# A minibinder against a Lar family restriction alleviation protein

The surface covered by this binder consisted of an exposed strand edge, the loop leading into it and a neighboring patch of aromatic and proline side chains. It belonged to a Lar family restriction alleviation protein from Stenotrophomonas. The binder, 70 residues long, laid its first strand along that edge and set a loop and a helix against the adjoining surface.

Target sequence: MSEIELKTCPFCGAKPETGPWQKHGLTVQCSSSLTDCPIGPAYSHYEPVGAAAAWNTRAPQWQPIESAPKTTRSILVWCPERQNQYMVYWDRLGAGEWRNFGGCTVLTEVPTHWQPLPAAPEAV

Starting binder: SNPEIVFPFAKNVTKEQVEAAFNYQANKKKFYRDDNGKLVEIKSPEEALRVVRETGKSIIFLPLGYKPDQ

All structures and outcomes here were computed, with each verdict resting on a predicted interface's score and none on an experiment. Each design was made by replacing residues in the template, meaning the best binder up to that point.

## The helix and the aromatic patch

The first design replaced A with S at position 20, where the binder's helix only grazed the target's F11. It was level with the template by the score and was not kept. Serine made the same glancing contact, which suggested that neither small side chain contributed much.

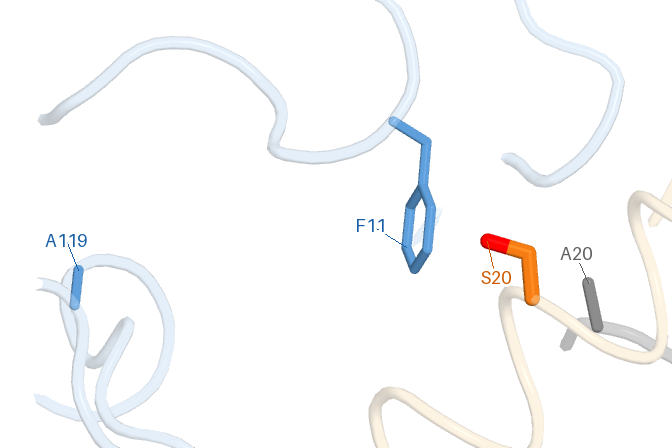
A to S at position 20, with the old side chain in gray, the new one in orange and target residues F11 and A119 in blue. In every panel, a dashed line is a polar contact in that particular model; a bond that most other predictions lack is treated as absent in the text.

One helical turn along came Y to W at position 24. The tyrosine lay against the target's P10, F11 and R58 and hydrogen-bonded to the backbone of T57. Computed binding fell steeply, and the binder could no longer be placed reliably. Tryptophan is bulkier and lacks the hydroxyl, so it may have spoiled both the fit and the bond.

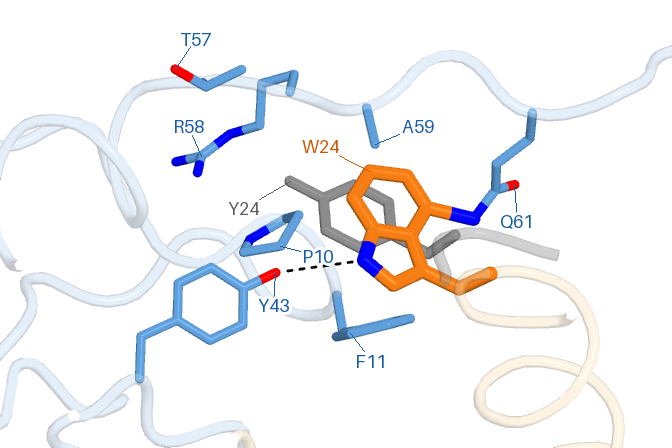
Y to W at position 24, among target residues including P10, F11, T57 and R58.

Just past the helix, Q to H at position 25 changed a residue that hydrogen-bonded to the target's Y43. This design outperformed the template in silico and took its place. Histidine kept the bond and also packed against Y43, plausibly because its flat ring offers both polar atoms and a contact face. Elsewhere, binder N23 gained a hydrogen bond to target H113 and binder L64 met target W78, while binder A21 left target I39.

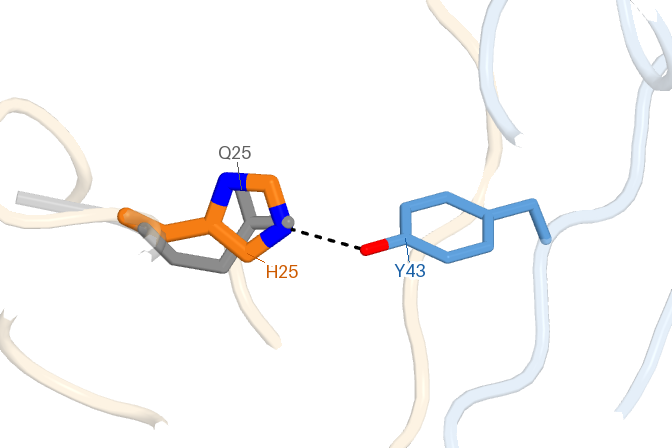
Q to H at position 25 beside target Y43, with the old binder laid onto the new pose.

## The paired strands and adjoining loops

The replacement of F with D at position 7 altered a strand residue surrounded by the target's F11, I39, P41 and Y43. The design was expected to be a far weaker binder, and no dependable complex was predicted. Putting a carboxylate into this largely nonpolar pocket probably carried a heavy cost in lost hydration.

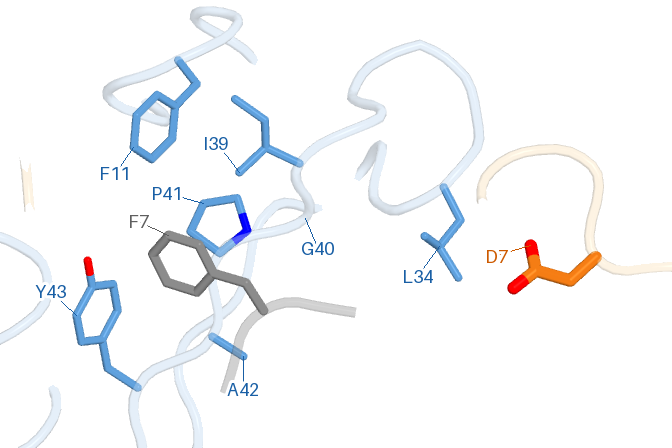
F to D at position 7, overlaid on the earlier pose near target F11, I39, P41 and Y43.

Two loop replacements came together, P to R at position 8 and A to R at position 10. The proline touched the target's L34 and G40, while the alanine touched L34 and P38 and shared a backbone hydrogen bond with P38. Computed binding went up, and both arginines were carried forward.

Binder R8 made backbone hydrogen bonds with target I39 and G40, perhaps helped by the amide hydrogen that proline lacks. Binder R10 kept alanine's contacts, reached target C37 and bonded to the backbone of T35. Binder E4 also bonded to target W21, and binder A21 returned to target I39. Neither replacement could be credited alone.

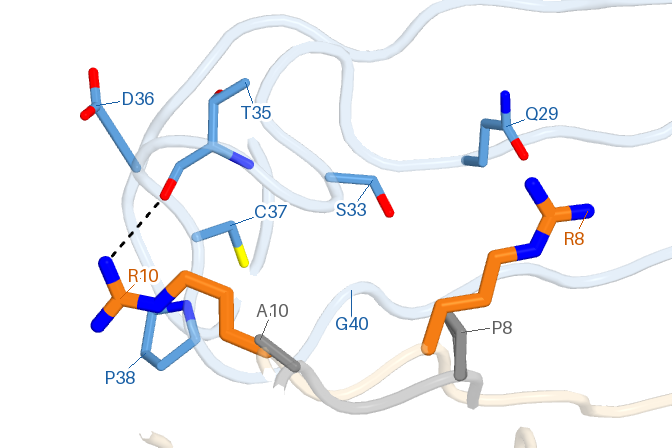
P to R at position 8 and A to R at position 10, with target residues including Q29, T35, P38 and G40.

Next came V to I at position 6, whose backbone paired with the target's A42. The score did not separate this design from the template, which stayed. The pairing persisted, and binder P3 picked up a contact with target H45. A backbone interaction was presumably indifferent to the choice between two similar branched side chains.

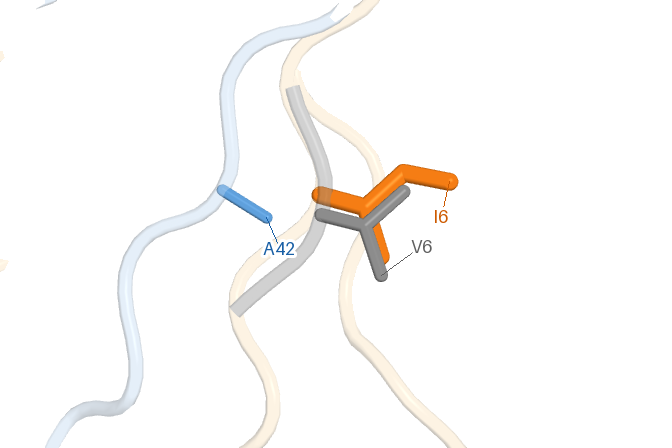
V to I at position 6, next to target A42.

Another design combined P to R at position 3 with A to I at position 20. The proline rested on the target's A54, and the alanine hardly reached F11. The pair was superior by the score and became the template.

Binder R3 now lay against target H45, binder I20 packed against target F11, and binder N2 gained a backbone bond with target Y46. Binder S1 lost its bond to target H45, and binder E4 lost its contacts with target W21. Longer strand pairing and fuller nonpolar packing were both plausible causes, but their shares were not separated.

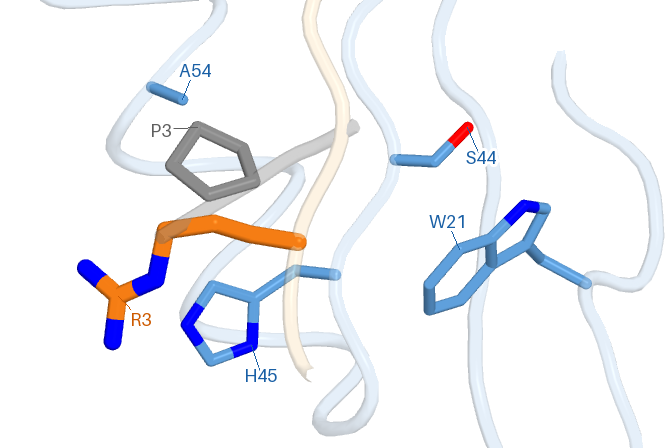
P to R at position 3, with target W21, S44, H45 and A54.

## The nonpolar surface from target L34 to Y43

In the helix, Q to R at position 17 replaced a residue that leaned on the target's P38. The design underperformed by a wide margin in silico and yielded no trustworthy arrangement of the chains. A longer, charged side chain may have been hard to accommodate beside this nonpolar loop.

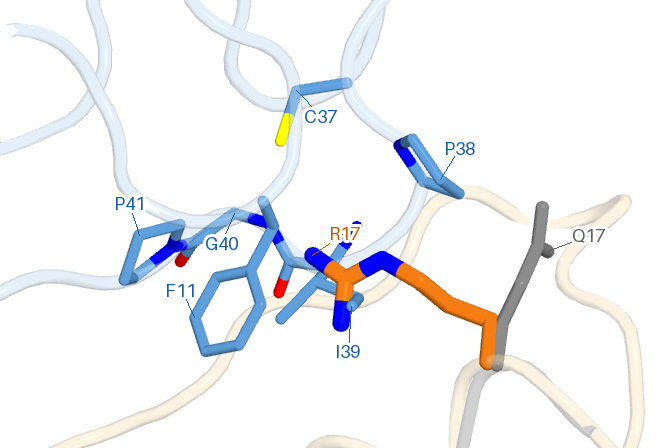
Q to R at position 17, overlaid on the earlier pose near target F11, P38 and I39.

With F to M at position 7, the ring contacting target F11, I39, P41 and Y43 gave way to a flexible nonpolar chain. Computed binding dropped sharply. Methionine kept the first three contacts but missed Y43, and a backbone bond gained between binder F9 and target I39 evidently did not compensate. The pocket seemed to need the ring's shape as well as its hydrophobicity.

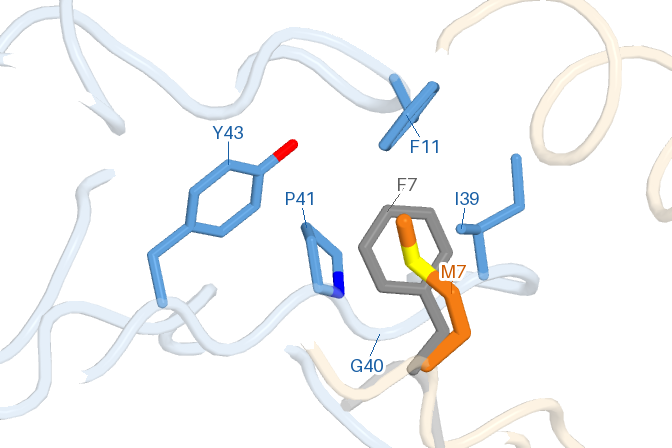
F to M at position 7 among target F11, I39, P41 and Y43, with the old binder laid onto the new pose.

The following design joined I to W at position 5 with Q to V at position 17. The old residues touched the target's Y43 and P38, respectively. It was far inferior by the score. Binder W5 spread over target P41, A42, Y43 and W55, and binder V17 touched target P38 and I39. However, binder F7 lost target Y43, and the backbone bonds from binder N2 and R10 to target Y46 and P38 disappeared. The added packing may have displaced more valuable interactions, though either replacement could have been responsible.

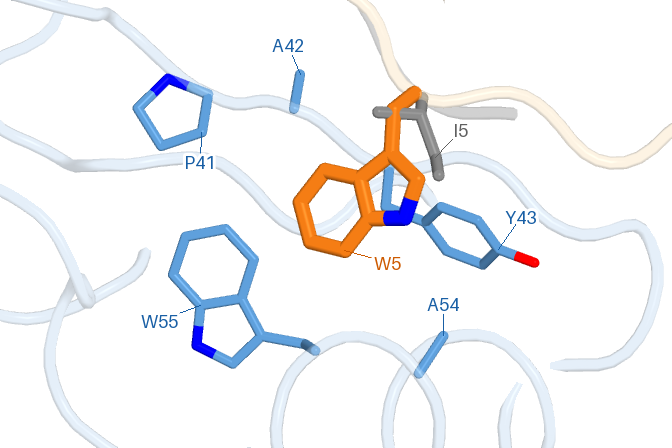
I to W at position 5 near target P41, A42, Y43 and W55, with the old binder laid onto the new pose.

The replacement of R with V at position 10 changed a residue that packed against target L34 and P38 and bonded to the backbones of T35 and P38. Computed binding was essentially unchanged, and the template kept arginine. Valine preserved all but the T35 bond, suggesting that this bond was dispensable. Binder R8 also lost a hydrogen bond to target Q29, and binder V13 left target P38, at no evident cost.

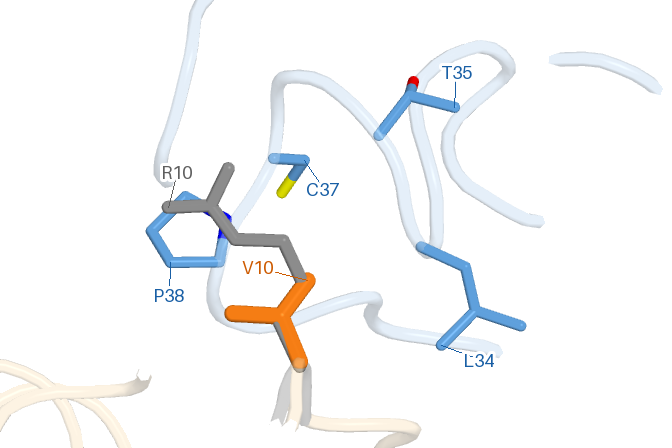
R to V at position 10 near target L34, T35, C37 and P38, with the old binder laid onto the new pose.

Then F to I at position 9 was paired with K to V at position 30. The phenylalanine lay on the target's I39, whereas the lysine, in the binder's second strand, had no lasting contact. A much weaker binder was predicted, with no well-defined bound position. Loss of the ring was the more direct explanation, but an effect of V30 on the binder's fold could not be excluded.

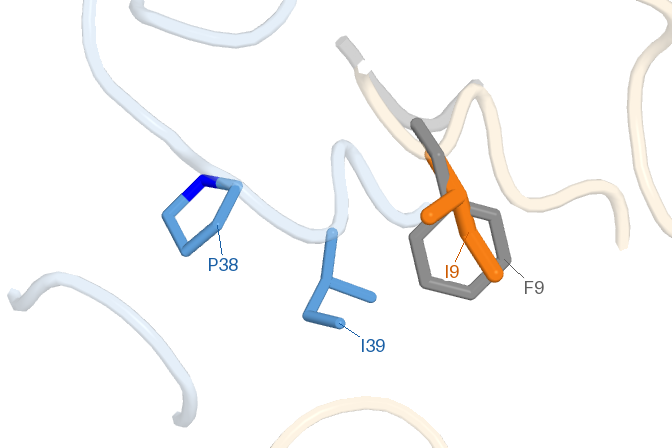
F to I at position 9, beside target P38 and I39.

## The rim and the center of the interface

At the rim, N to Q at position 27 lengthened a loop residue that just brushed the target's A119. The design greatly underperformed the template in silico. Glutamine found no steady partner, and binder F7 lost contact with target F11. The local contacts did not explain so large an effect.

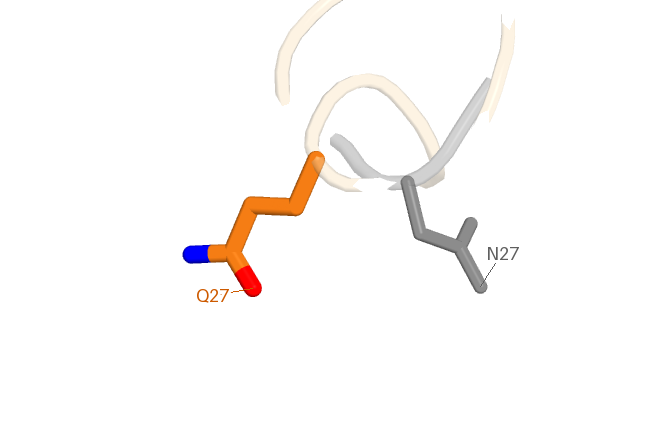
N to Q at position 27, with the old binder laid onto the new pose and no target residue close enough to draw.

S to W at position 1 was combined with F to I at position 7. The serine skimmed the target's W21 and Q22, and the phenylalanine occupied the pocket of F11, I39, P41 and Y43. Computed binding went down steeply, and the binder's placement became uncertain. The earlier results at position 7 pointed to the missing ring, although the tryptophan's effect was not isolated.

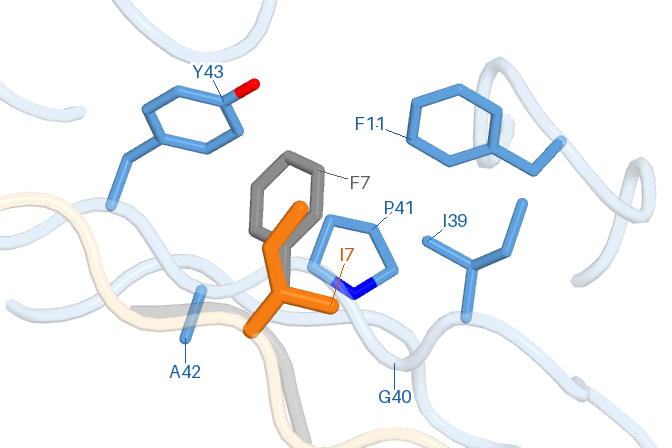
F to I at position 7, overlaid on the earlier pose among target F11, I39, P41 and Y43.

Another pair was V to Y at position 6 and R to S at position 10. The valine's backbone paired with target A42, while the arginine engaged target L34, T35 and P38. By the score, this design was greatly inferior. Both positions kept their backbone pairing and the tyrosine added packing on A42, but serine made none of arginine's side-chain contacts. Amid other shifts, binder Y24 lost its bond to target T57. Since valine had sufficed at position 10, lost nonpolar packing was a possible cause, as was the bulk at position 6.

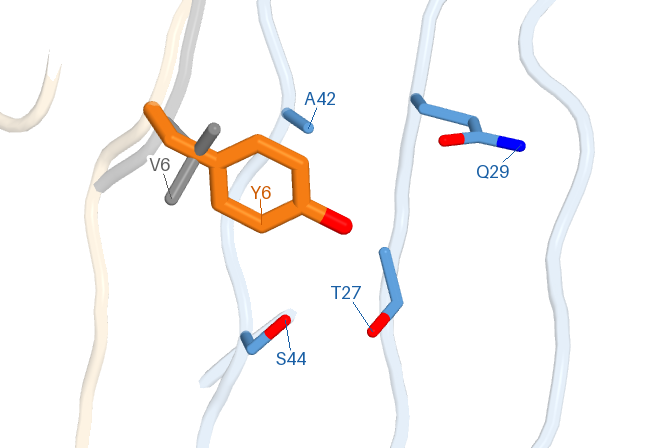
V to Y at position 6 near target T27, Q29, A42 and S44, with the old binder laid onto the new pose.

E to D at position 4 accompanied Y to R at position 24. The glutamate's backbone paired with target S44, and the tyrosine contacted target P10, F11, T57 and R58. The design was expected to bind far more weakly, and no credible complex emerged. Arginine may have fitted the tyrosine's site poorly and been repelled by target R58, while aspartate generally suits strands less well than glutamate.

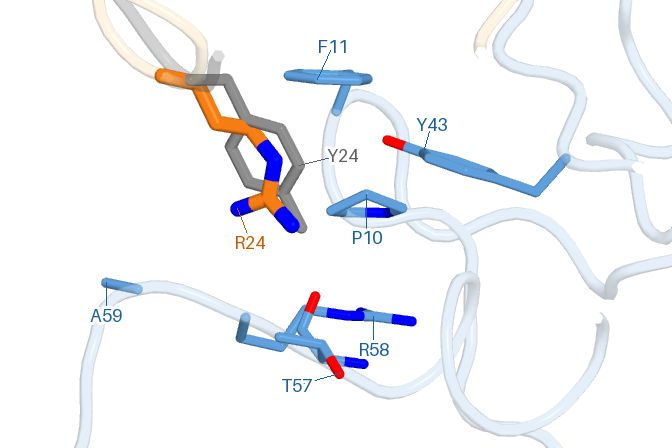
Y to R at position 24, overlaid on the earlier pose near target P10, F11, T57 and R58.

Near the amino terminus, N to T at position 2 came with I to A at position 5. The asparagine packed against target Y46 and paired with its backbone, and the isoleucine rested on target Y43. The pair underperformed heavily in silico. Both new residues kept those partners, but target Y43 lost binder F7 and met binder F61 instead. The smaller alanine may have left the packing around Y43 unsupported, though threonine could have contributed.

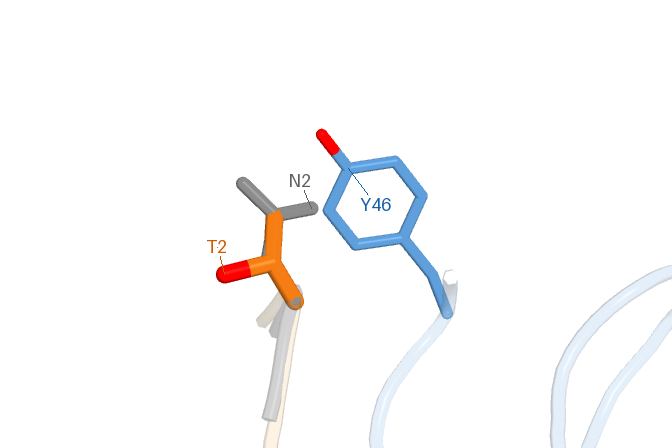
N to T at position 2, beside target Y46.

N to M at position 27 revisited the residue that lightly touched target A119. This design matched the template in silico and was not adopted. Methionine reached the target's W62 and H113, but that peripheral packing apparently brought little net benefit.

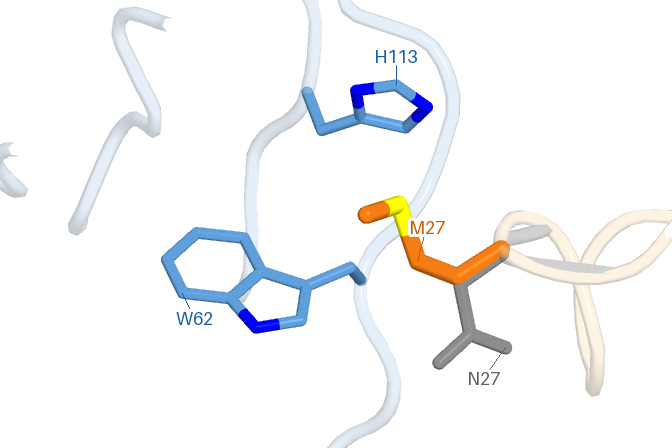
N to M at position 27 near target W62 and H113, with the old binder laid onto the new pose.

F to W at position 9 enlarged the ring resting on the target's I39. Computed binding fell a long way, and the prediction did not settle on a reliable complex. Aromatic character alone seemed insufficient, perhaps because the larger ring crowded the binder's loop or the target.

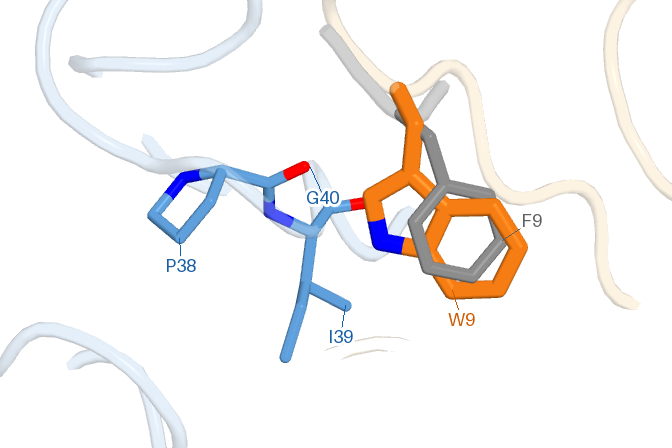
F to W at position 9, overlaid on the earlier pose near target P38, I39 and G40.

## The interface as a whole

The best design carried five replacements: P to R at positions 3 and 8, A to R at position 10, A to I at position 20 and Q to H at position 25. It was expected to be a far stronger binder than the starting design, and its interface was predicted with confidence.

Final binder: SNREIVFRFRKNVTKEQVEIAFNYHANKKKFYRDDNGKLVEIKSPEEALRVVRETGKSIIFLPLGYKPDQ

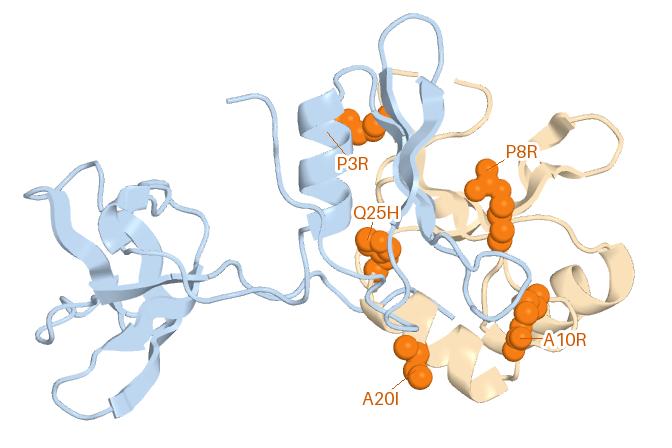
The final complex, with the target in pale blue, the binder in pale orange and the side chains that differ from the start as orange spheres.

The predictions favored a binder whose backbone followed the target's strand and loop, with positions 2, 4, 6, 8 and 10 bonding to target Y46, S44, A42, I39 and G40, and P38. Arginine in place of proline at positions 3 and 8 belonged to favored designs, though each arrived with a second replacement.

Among side chains, they favored phenylalanine at position 7 in the pocket of target F11, I39, P41 and Y43, phenylalanine at 9 on target I39, and tyrosine at 24 against target P10, F11 and R58. Histidine at 25 offered both packing and a hydrogen bond to target Y43. Isoleucines at 5 and 20 had support only from paired replacements. Position 6 accepted valine or isoleucine, and position 10 accepted arginine or valine, both of which covered target L34 and P38.

The predictions argued against giving up the ring at position 7, enlarging the rings at 9 or 24 to tryptophan, and placing arginine at 17 or glutamine at 27. Extra contacts did not by themselves raise computed binding, and the favored designs added theirs while keeping binder F7 fully seated in its pocket.